Substitutions in a minibinder against a Shewanella YchJ-like protein

The target was a YchJ-like middle NTF2-like domain-containing protein from Shewanella.

Target sequence: MTTDLPTLCPCGQINHNTAALYNDCCAPYHRADSLPQTPEQLMRSRYSAFVTKQHSYLIQTHHADHLNGLTTALLAENDETQWLSLQIISSKRQENTGEVCFQAWYRDTDDIDAIHECSQFVLENDKWFYTHGEMKEAVYPKRNEACVCNSGKKYKQCCLK

Starting design, a 74-residue minibinder: MRLSRAKRLLIRLLEREYKELKRKGKSSEAERVKELIKVVRKESPRVIKAALRYARFQGAESYPEAILEVLKRR

Here is the predicted structure of the unmutated complex.
Amino acid sequence: MTTDLPTLCPCGQINHNTAALYNDCCAPYHRADSLPQTPEQLMRSRYSAFVTKQHSYLIQTHHADHLNGLTTALLAENDETQWLSLQIISSKRQENTGEVCFQAWYRDTDDIDAIHECSQFVLENDKWFYTHGEMKEAVYPKRNEACVCNSGKKYKQCCLK
Amino acid sequence: MRLSRAKRLLIRLLEREYKELKRKGKSSEAERVKELIKVVRKESPRVIKAALRYARFQGAESYPEAILEVLKRR
Repeated sequence: MTTDLPTLCPCGQINHNTAALYNDCCAPYHRADSLPQTPEQLMRSRYSAFVTKQHSYLIQTHHADHLNGLTTALLAENDETQWLSLQIISSKRQENTGEVCFQAWYRDTDDIDAIHECSQFVLENDKWFYTHGEMKEAVYPKRNEACVCNSGKKYKQCCLK
Repeated sequence: MRLSRAKRLLIRLLEREYKELKRKGKSSEAERVKELIKVVRKESPRVIKAALRYARFQGAESYPEAILEVLKRR
């Protein structure tokens, strides 16, 4: 089922200590009003597209040589993921290539887990594309650290419970 | 019949990967994917859902790798 578009950007971008609005953060990329200028901006916009189910954007920003038959229909089918937050670990750019390491958190029934990946990006014809990535083991918050759901609660009193 | 929606979707994605490998002449890799489909049919729903989430993020070429990686971490 299609969800309503969020007020706050799902990517978690903070500007001057204020959470970014979707309409001022990732929405311009999804509407093709502007292009991501860095690998991190592209990664954030792709995560937001997973949350907002903007599957055409995901196909368009995935390098064609790496799609291997992925389609908007396949992305839409049975997509019930309950995304919680995006945690950017590091981002690097060297001319026309980039790497962004992140954990994308989701809820699975009573548990949380993450896609932990170092994703590779290339700049071609002034557009950044995702190519591929290396999966890594999730690094969970400690019991007394802030929960990844952005509730403002400690992990032990929120998603760990 | 009786396969979960998640399993059916992952099997379809693996079948697409199988066909692509066959088209590229990579027959031994294609047969490994065919065997992996059998594993998917028997695997727990939790593992399958995890693999599917990774596959949607990385694209179809990563589905066998995603399944193997999730299985390694059990």

All structures and binding outcomes here were predicted by computer, and none was measured.

Step 1 was F57W, in the binder's third helix. The phenylalanine sat among target M43, F50, W83, F102, A104 and I115. The prediction called this variant better than the starting design. Tryptophan kept all those neighbours and also reached target Y47, so its larger ring probably filled this hydrophobic pocket more completely. F57W was carried forward in the running best.

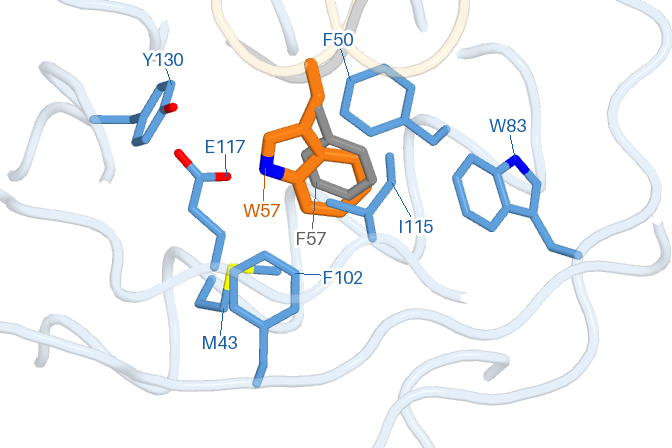
F57W among target M43, F50, W83, F102 and I115, with the old side chain gray, the new one orange and target residues blue. The close-ups each come from a single predicted structure, whose polar contacts are dashed; only those that persist from model to model count as bonds in the text.

Step 2 combined R16G and R56E. Binder R16, in the first helix, only grazed target G69 and L74. R56, in the third, lay against target L75 and D79 and hydrogen-bonded to the backbone of E77 and N78. In this variant, predicted recognition of the target was poorer than in the running best. No reliable bound arrangement emerged. Glutamate may have been repelled by the acidic residues nearby, or glycine may have loosened the first helix. Both were dropped.

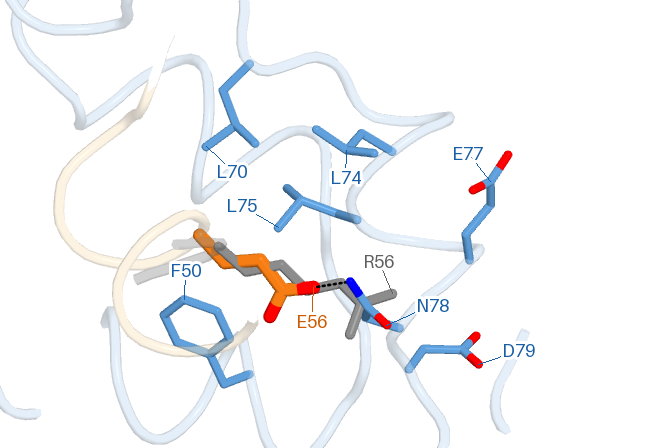
R56E near target L74, L75, E77, N78 and D79.

Step 3 paired R16Y with R73L, replacing the arginine that brushed target G69 and L74 and another, in the binder's fourth helix, that formed a salt bridge with target D113. Applied to the running best, the pair was predicted to disfavor binding. The binder could not be placed with confidence. Leucine cannot make a salt bridge, but the tyrosine could equally have been responsible, and neither was kept.

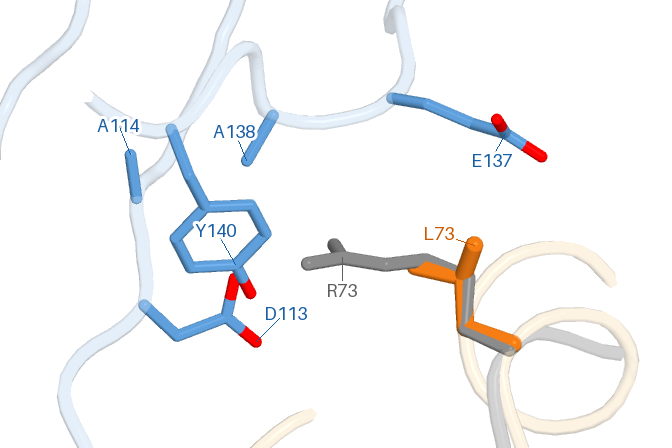
R73L near target D113, E137 and Y140.

Step 4 made R16H and R56T, again removing the light touch on target G69 and L74 and the arginine lying along target L75 to D79. Against the running best, modelled binding was weaker. The binder's position was uncertain. A short, β-branched threonine might have covered too little of target L75, although its effect could not be separated from that of the histidine. The pair was set aside.

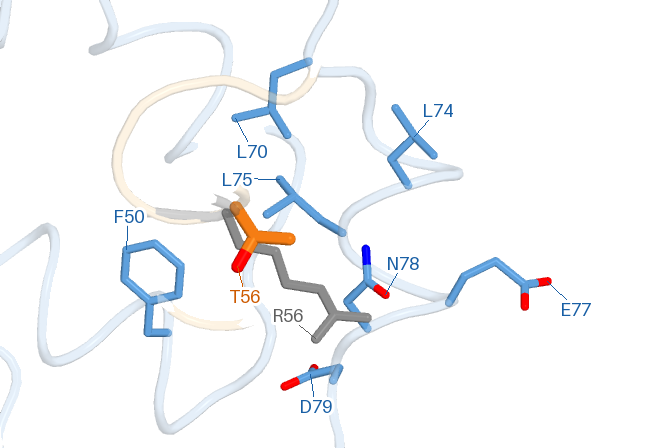
R56T near target L74, L75 and N78.

Step 5 combined R53F and A60Q. Binder R53, in the third helix, hydrogen-bonded to target T81 and rested on T81, W83 and Y106. A60, in the following loop, touched target N68 and made a backbone hydrogen bond with L67. Placed in the running best, these substitutions shifted predicted binding very unfavorably. No dependable complex was obtained. Phenylalanine has no hydrogen-bonding group, and glutamine may have crowded the loop, so either could have done the damage. Both were discarded.

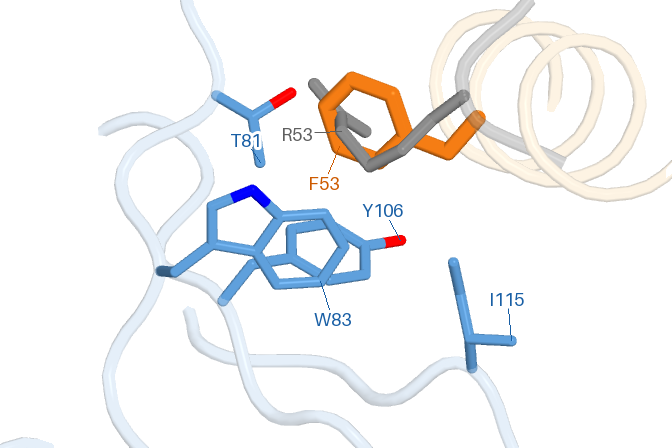
R53F beside target T81, W83, Y106 and I115.

Step 6 was R73Q, at the binder arginine paired with target D113. Expected affinity showed no real departure from the running best. Glutamine gave up the salt bridge and leaned on target E137 instead, suggesting that the charge pair was dispensable. Arginine was retained.

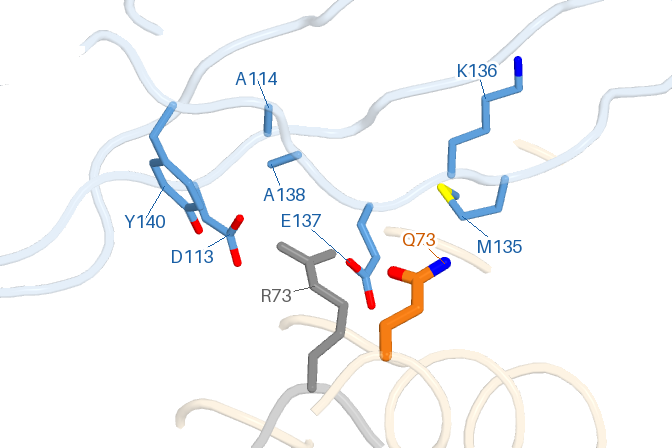
R73Q near target D113 and E137.

Step 7 made R46Y and E65D. Binder R46, in the third helix, lay against target D108 and formed a salt bridge with it, while E65, in the fourth, had no lasting contact with the target. The predicted call was worse. The model settled on no clear way of binding. A bulky, neutral ring may have suited the acidic patch poorly, but aspartate also favors helices less than glutamate does. Neither was adopted.

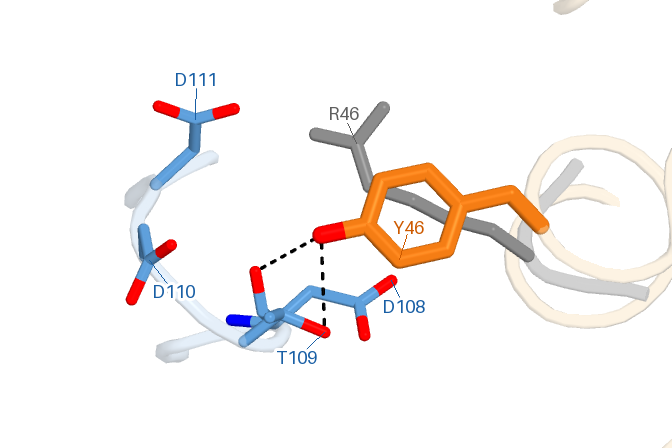
R46Y beside target D108, T109, D110 and D111.

Step 8 combined R56F and E61R. Binder R56 lay on target L75 and D79 and bonded to the backbone of E77 and N78, while E61, in the loop after the third helix, rested on target N68. In this variant, predicted recognition improved over the running best. F56 nestled against target L70, L74, L75 and N78, and R61 made a backbone hydrogen bond to N68. An aromatic ring plausibly suited the three leucines better than a charged group, but the gain belonged to the pair. Both joined F57W in the running best.

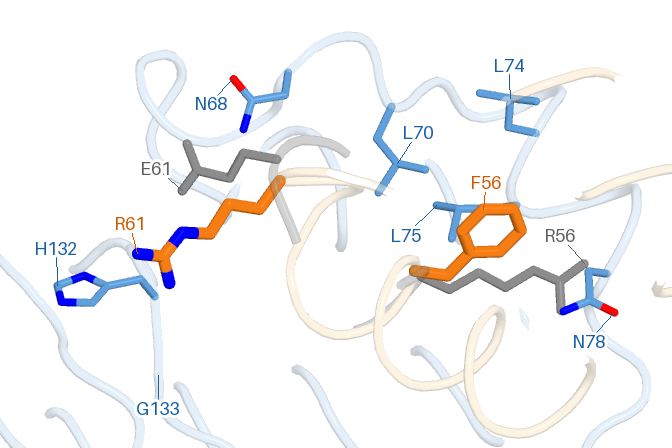
R56F and E61R with target N68, L70, L74, L75 and N78.

Step 9 introduced R12F and L52F. Binder R12, in the first helix, formed a salt bridge with target E77, and L52, in the third, just reached target N78. Applied to the running best, the pair was predicted to disfavor binding strongly. No trustworthy placement was found. Losing the salt bridge, crowding at position 52, or both could have explained this. The running best stayed as it was.

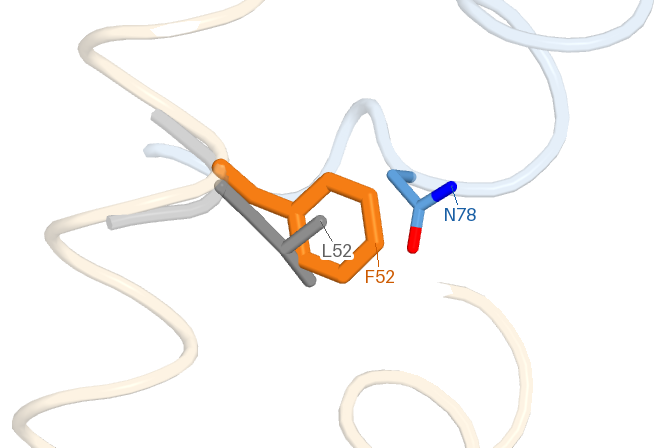
L52F next to target N78.

Step 10 was R46M, at a binder arginine that now made salt bridges with both target D108 and D111. Compared with the running best, computed binding was weaker. Methionine still touched D108 but made neither bridge. Elsewhere, binder Y54 lost contact with target I115, and binder Q58 lost its backbone hydrogen bond to target H62. A nonpolar chain probably offered too little to the aspartates, and it was not kept.

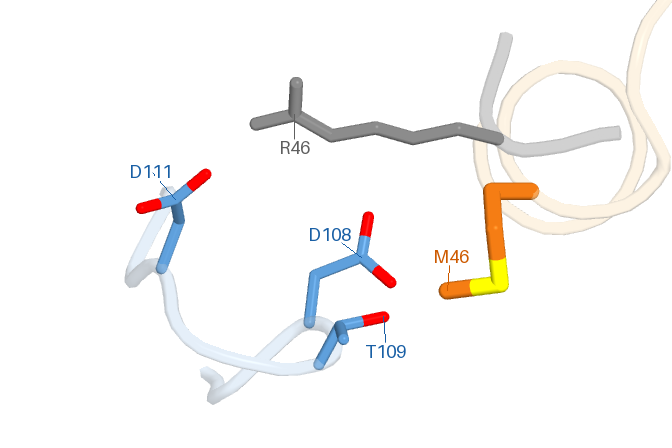
R46M beside target D108, T109 and D111.

Step 11 was R53Y. The binder's arginine hydrogen-bonded to target T81 and Y106 and lay against those two, W83 and I115. Placed in the running best, tyrosine shifted predicted binding unfavorably. It kept the bond to T81 but lost the bond to Y106 and the contact with W83. Binder R46 also let go of target D108, and binder F56 of target L70. A rigid ring seemed unable to match arginine's flexible reach and multiple donors, and R53 stayed.

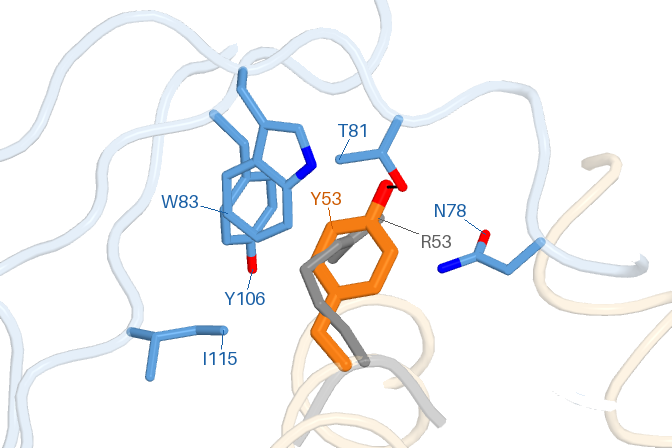
R53Y among target T81, W83, Y106 and I115.

Step 12 made Q58F and R61Q in the binder's loop. Q58 hydrogen-bonded to target E117 and made backbone-mediated bonds with H62 and G133, while R61 had its backbone bond to target N68. Expected affinity declined from the running best. F58 pressed against target F102, I115 and E117 and made a backbone bond to Y130, but Q61 only skimmed N68 and H132, and binder R53 lost its bond to target Y106. The ring may have disturbed how the loop sat, though R61Q could also have been the cause. Both were dropped.

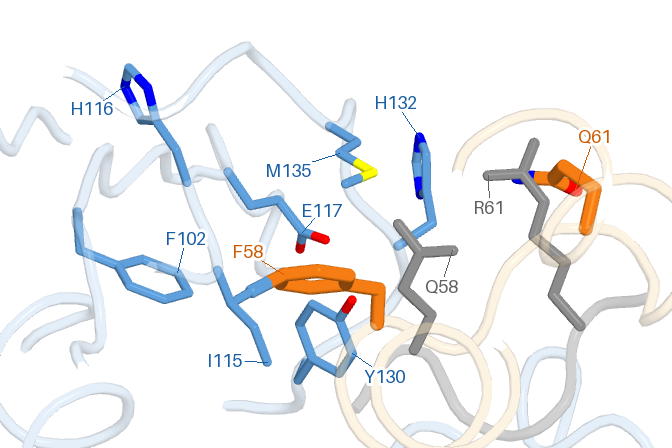
Q58F and R61Q with target F102, I115, E117, Y130 and H132.

Step 13 was R12H, at the binder arginine bridging to target E77. The prediction called it worse than the running best. Histidine held no steady contact with the target. Being shorter and mostly uncharged, it probably could not sustain the salt bridge, an explanation that also fitted the earlier variant containing R12F. Arginine remained.

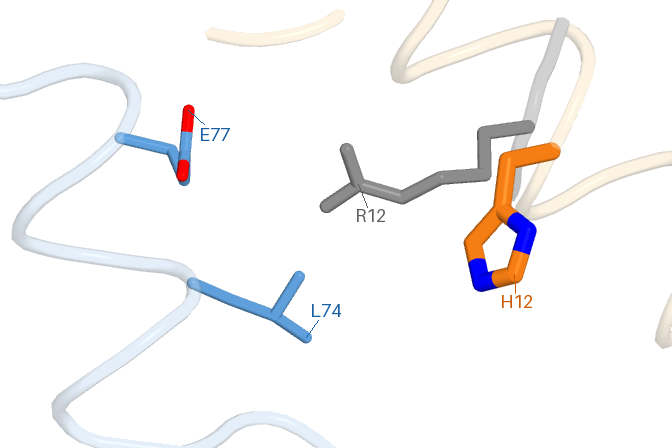
R12H near target L74 and E77.

Step 14 was R46H, replacing the binder's salt bridges to target D108 and D111. In this variant, predicted recognition was about equal to that of the running best. Histidine hydrogen-bonded to D108 and touched both D108 and T109. Set beside the methionine and tyrosine variants, this suggested that a well-placed polar interaction could stand in for a full charge. The substitution was not taken up.

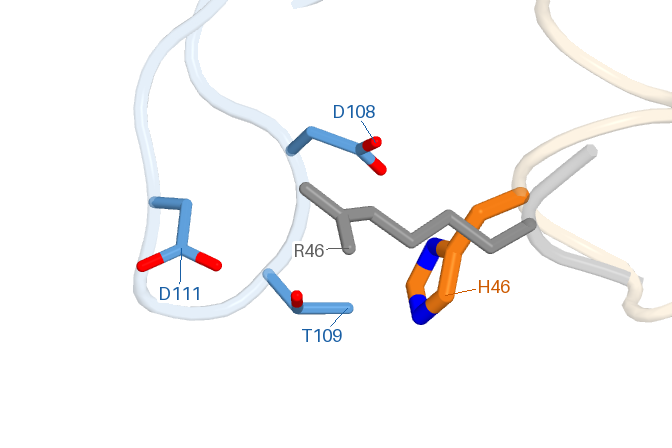
R46H beside target D108, T109 and D111.

Step 15 was Y54R, in the binder's third helix, where tyrosine lay on target I115 and M135. Applied to the running best, it was predicted to be roughly binding-neutral. Arginine kept only the M135 contact, while binder Q58 gained a contact with that methionine and binder R73 lost one. Several side chains could apparently share the job of covering M135. Tyrosine stayed.

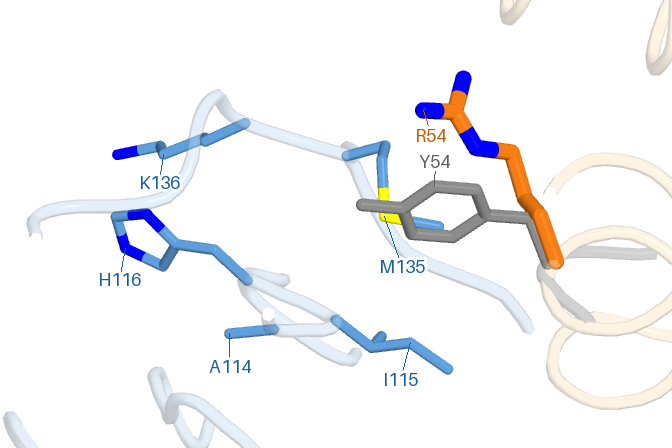
Y54R near target I115 and M135.

Step 16 was R73K. By then the binder's arginine rested on target M135 and hydrogen-bonded to its backbone. Against the running best, modelled binding was about equivalent. Lysine touched target M135 and E137, and binder V70 also came against M135. As with glutamine, a flexible polar chain seemed sufficient here, and the running best was unchanged.

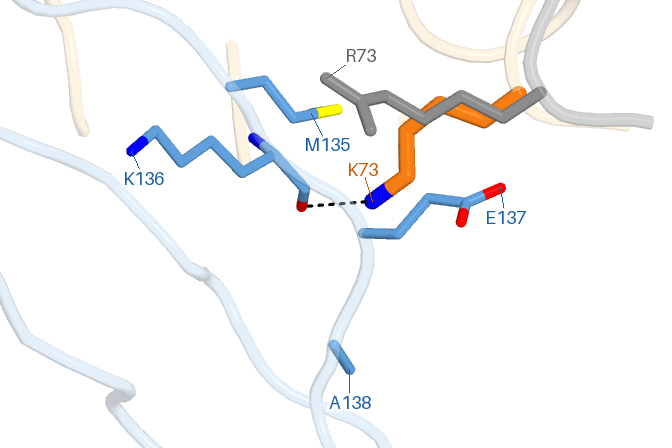
R73K near target M135, K136 and E137.

Step 17 was Q58G, removing the binder's loop glutamine that bonded to target H62, E117 and G133. Placed in the running best, it shifted predicted binding very favorably. Glycine itself barely met target H62, Y130, T131 and H132, and binder W57 lost its contact with target Y47. However, the backbone of binder G59 now hydrogen-bonded to target Y130 and to the backbone of G133, and binder Y63 bonded to the backbone of target N68. Glycine's small size and conformational freedom probably let the loop settle against the target's strand, which would also fit the poorer result of the variant containing Q58F. Q58G was carried forward.

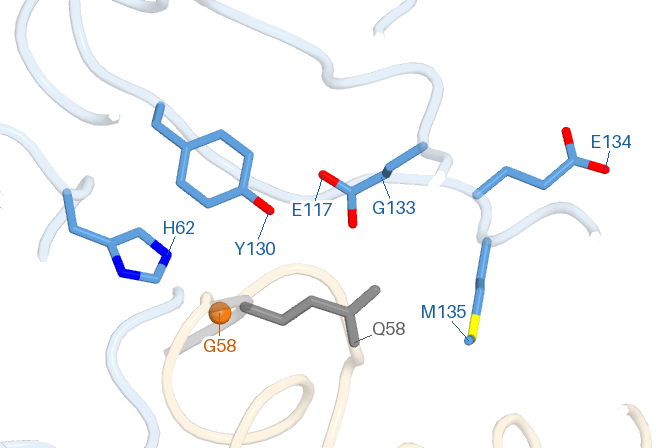
Q58G near target H62, E117, Y130 and G133.

Step 18 combined L9I and E69K. Binder L9, in the first helix, lay against target E77, and E69, in the fourth, grazed target M135. Expected affinity hardly departed from the running best. Isoleucine kept the E77 contact, and lysine settled on M135. Binder R73 gained a salt bridge with target D113 but lost its bond to the M135 backbone and its contact with E137. These exchanges may have balanced out, and neither substitution was kept.

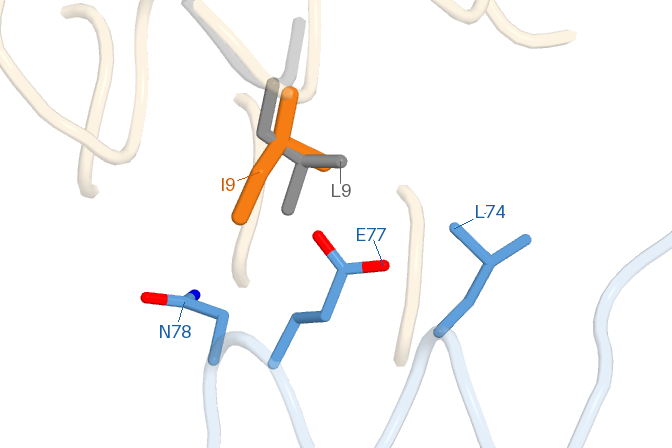
L9I near target L74, E77 and N78.

Step 19 was E69K alone, at the binder glutamate that lightly touched target M135. The predicted call was no real difference. Lysine again lay on M135, and binder R73 again traded its backbone bond for the salt bridge with target D113. This tied that exchange to E69K and implied that L9I had mattered little. The substitution was not adopted.

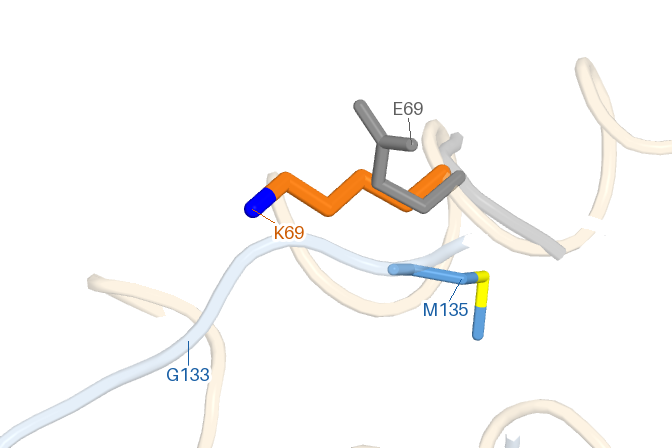
E69K near target G133 and M135.

The best design overall came from step 17 and carried R56F, F57W, Q58G and E61R. It was predicted to bind far better than the starting design, with a confidently modelled interface.

Final design: MRLSRAKRLLIRLLEREYKELKRKGKSSEAERVKELIKVVRKESPRVIKAALRYAFWGGARSYPEAILEVLKRR

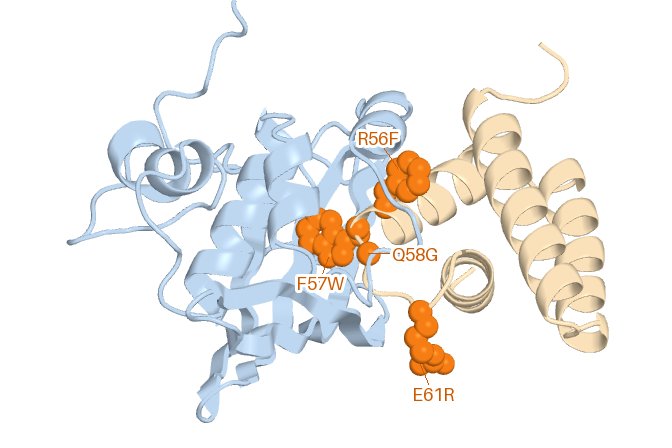
The whole final complex, with the target pale blue, the binder pale orange and side chains that differ from the start shown as orange spheres.

Overall, the predictions favored a large aromatic anchor at binder position 57, where tryptophan filled the pocket of target M43, F50, W83, F102, A104 and I115 and, in the final design, hydrogen-bonded to E117. They favored phenylalanine at 56, against target L70, L74 and L75, together with arginine at 61, although these two were adopted only as a pair. At 58 they strongly favored glycine, apparently because it let the loop's backbone bond to target Y130 and G133.

Around this core, the predictions favored arginine at binder 53 for target T81 and Y106, arginine at 12 for target E77, and arginine or histidine at 46 for target D108. Binder positions 9, 54, 69 and 73 tolerated the conservative or polar replacements tried, apart from an unresolved case with leucine at 73. The choices to avoid were methionine at 46, tyrosine at 53 and histidine at 12. Evidence from paired substitutions also urged caution with glutamate or threonine at 56, a bulky ring at 58, replacing binder R16, and especially the combinations R53F with A60Q and R12F with L52F.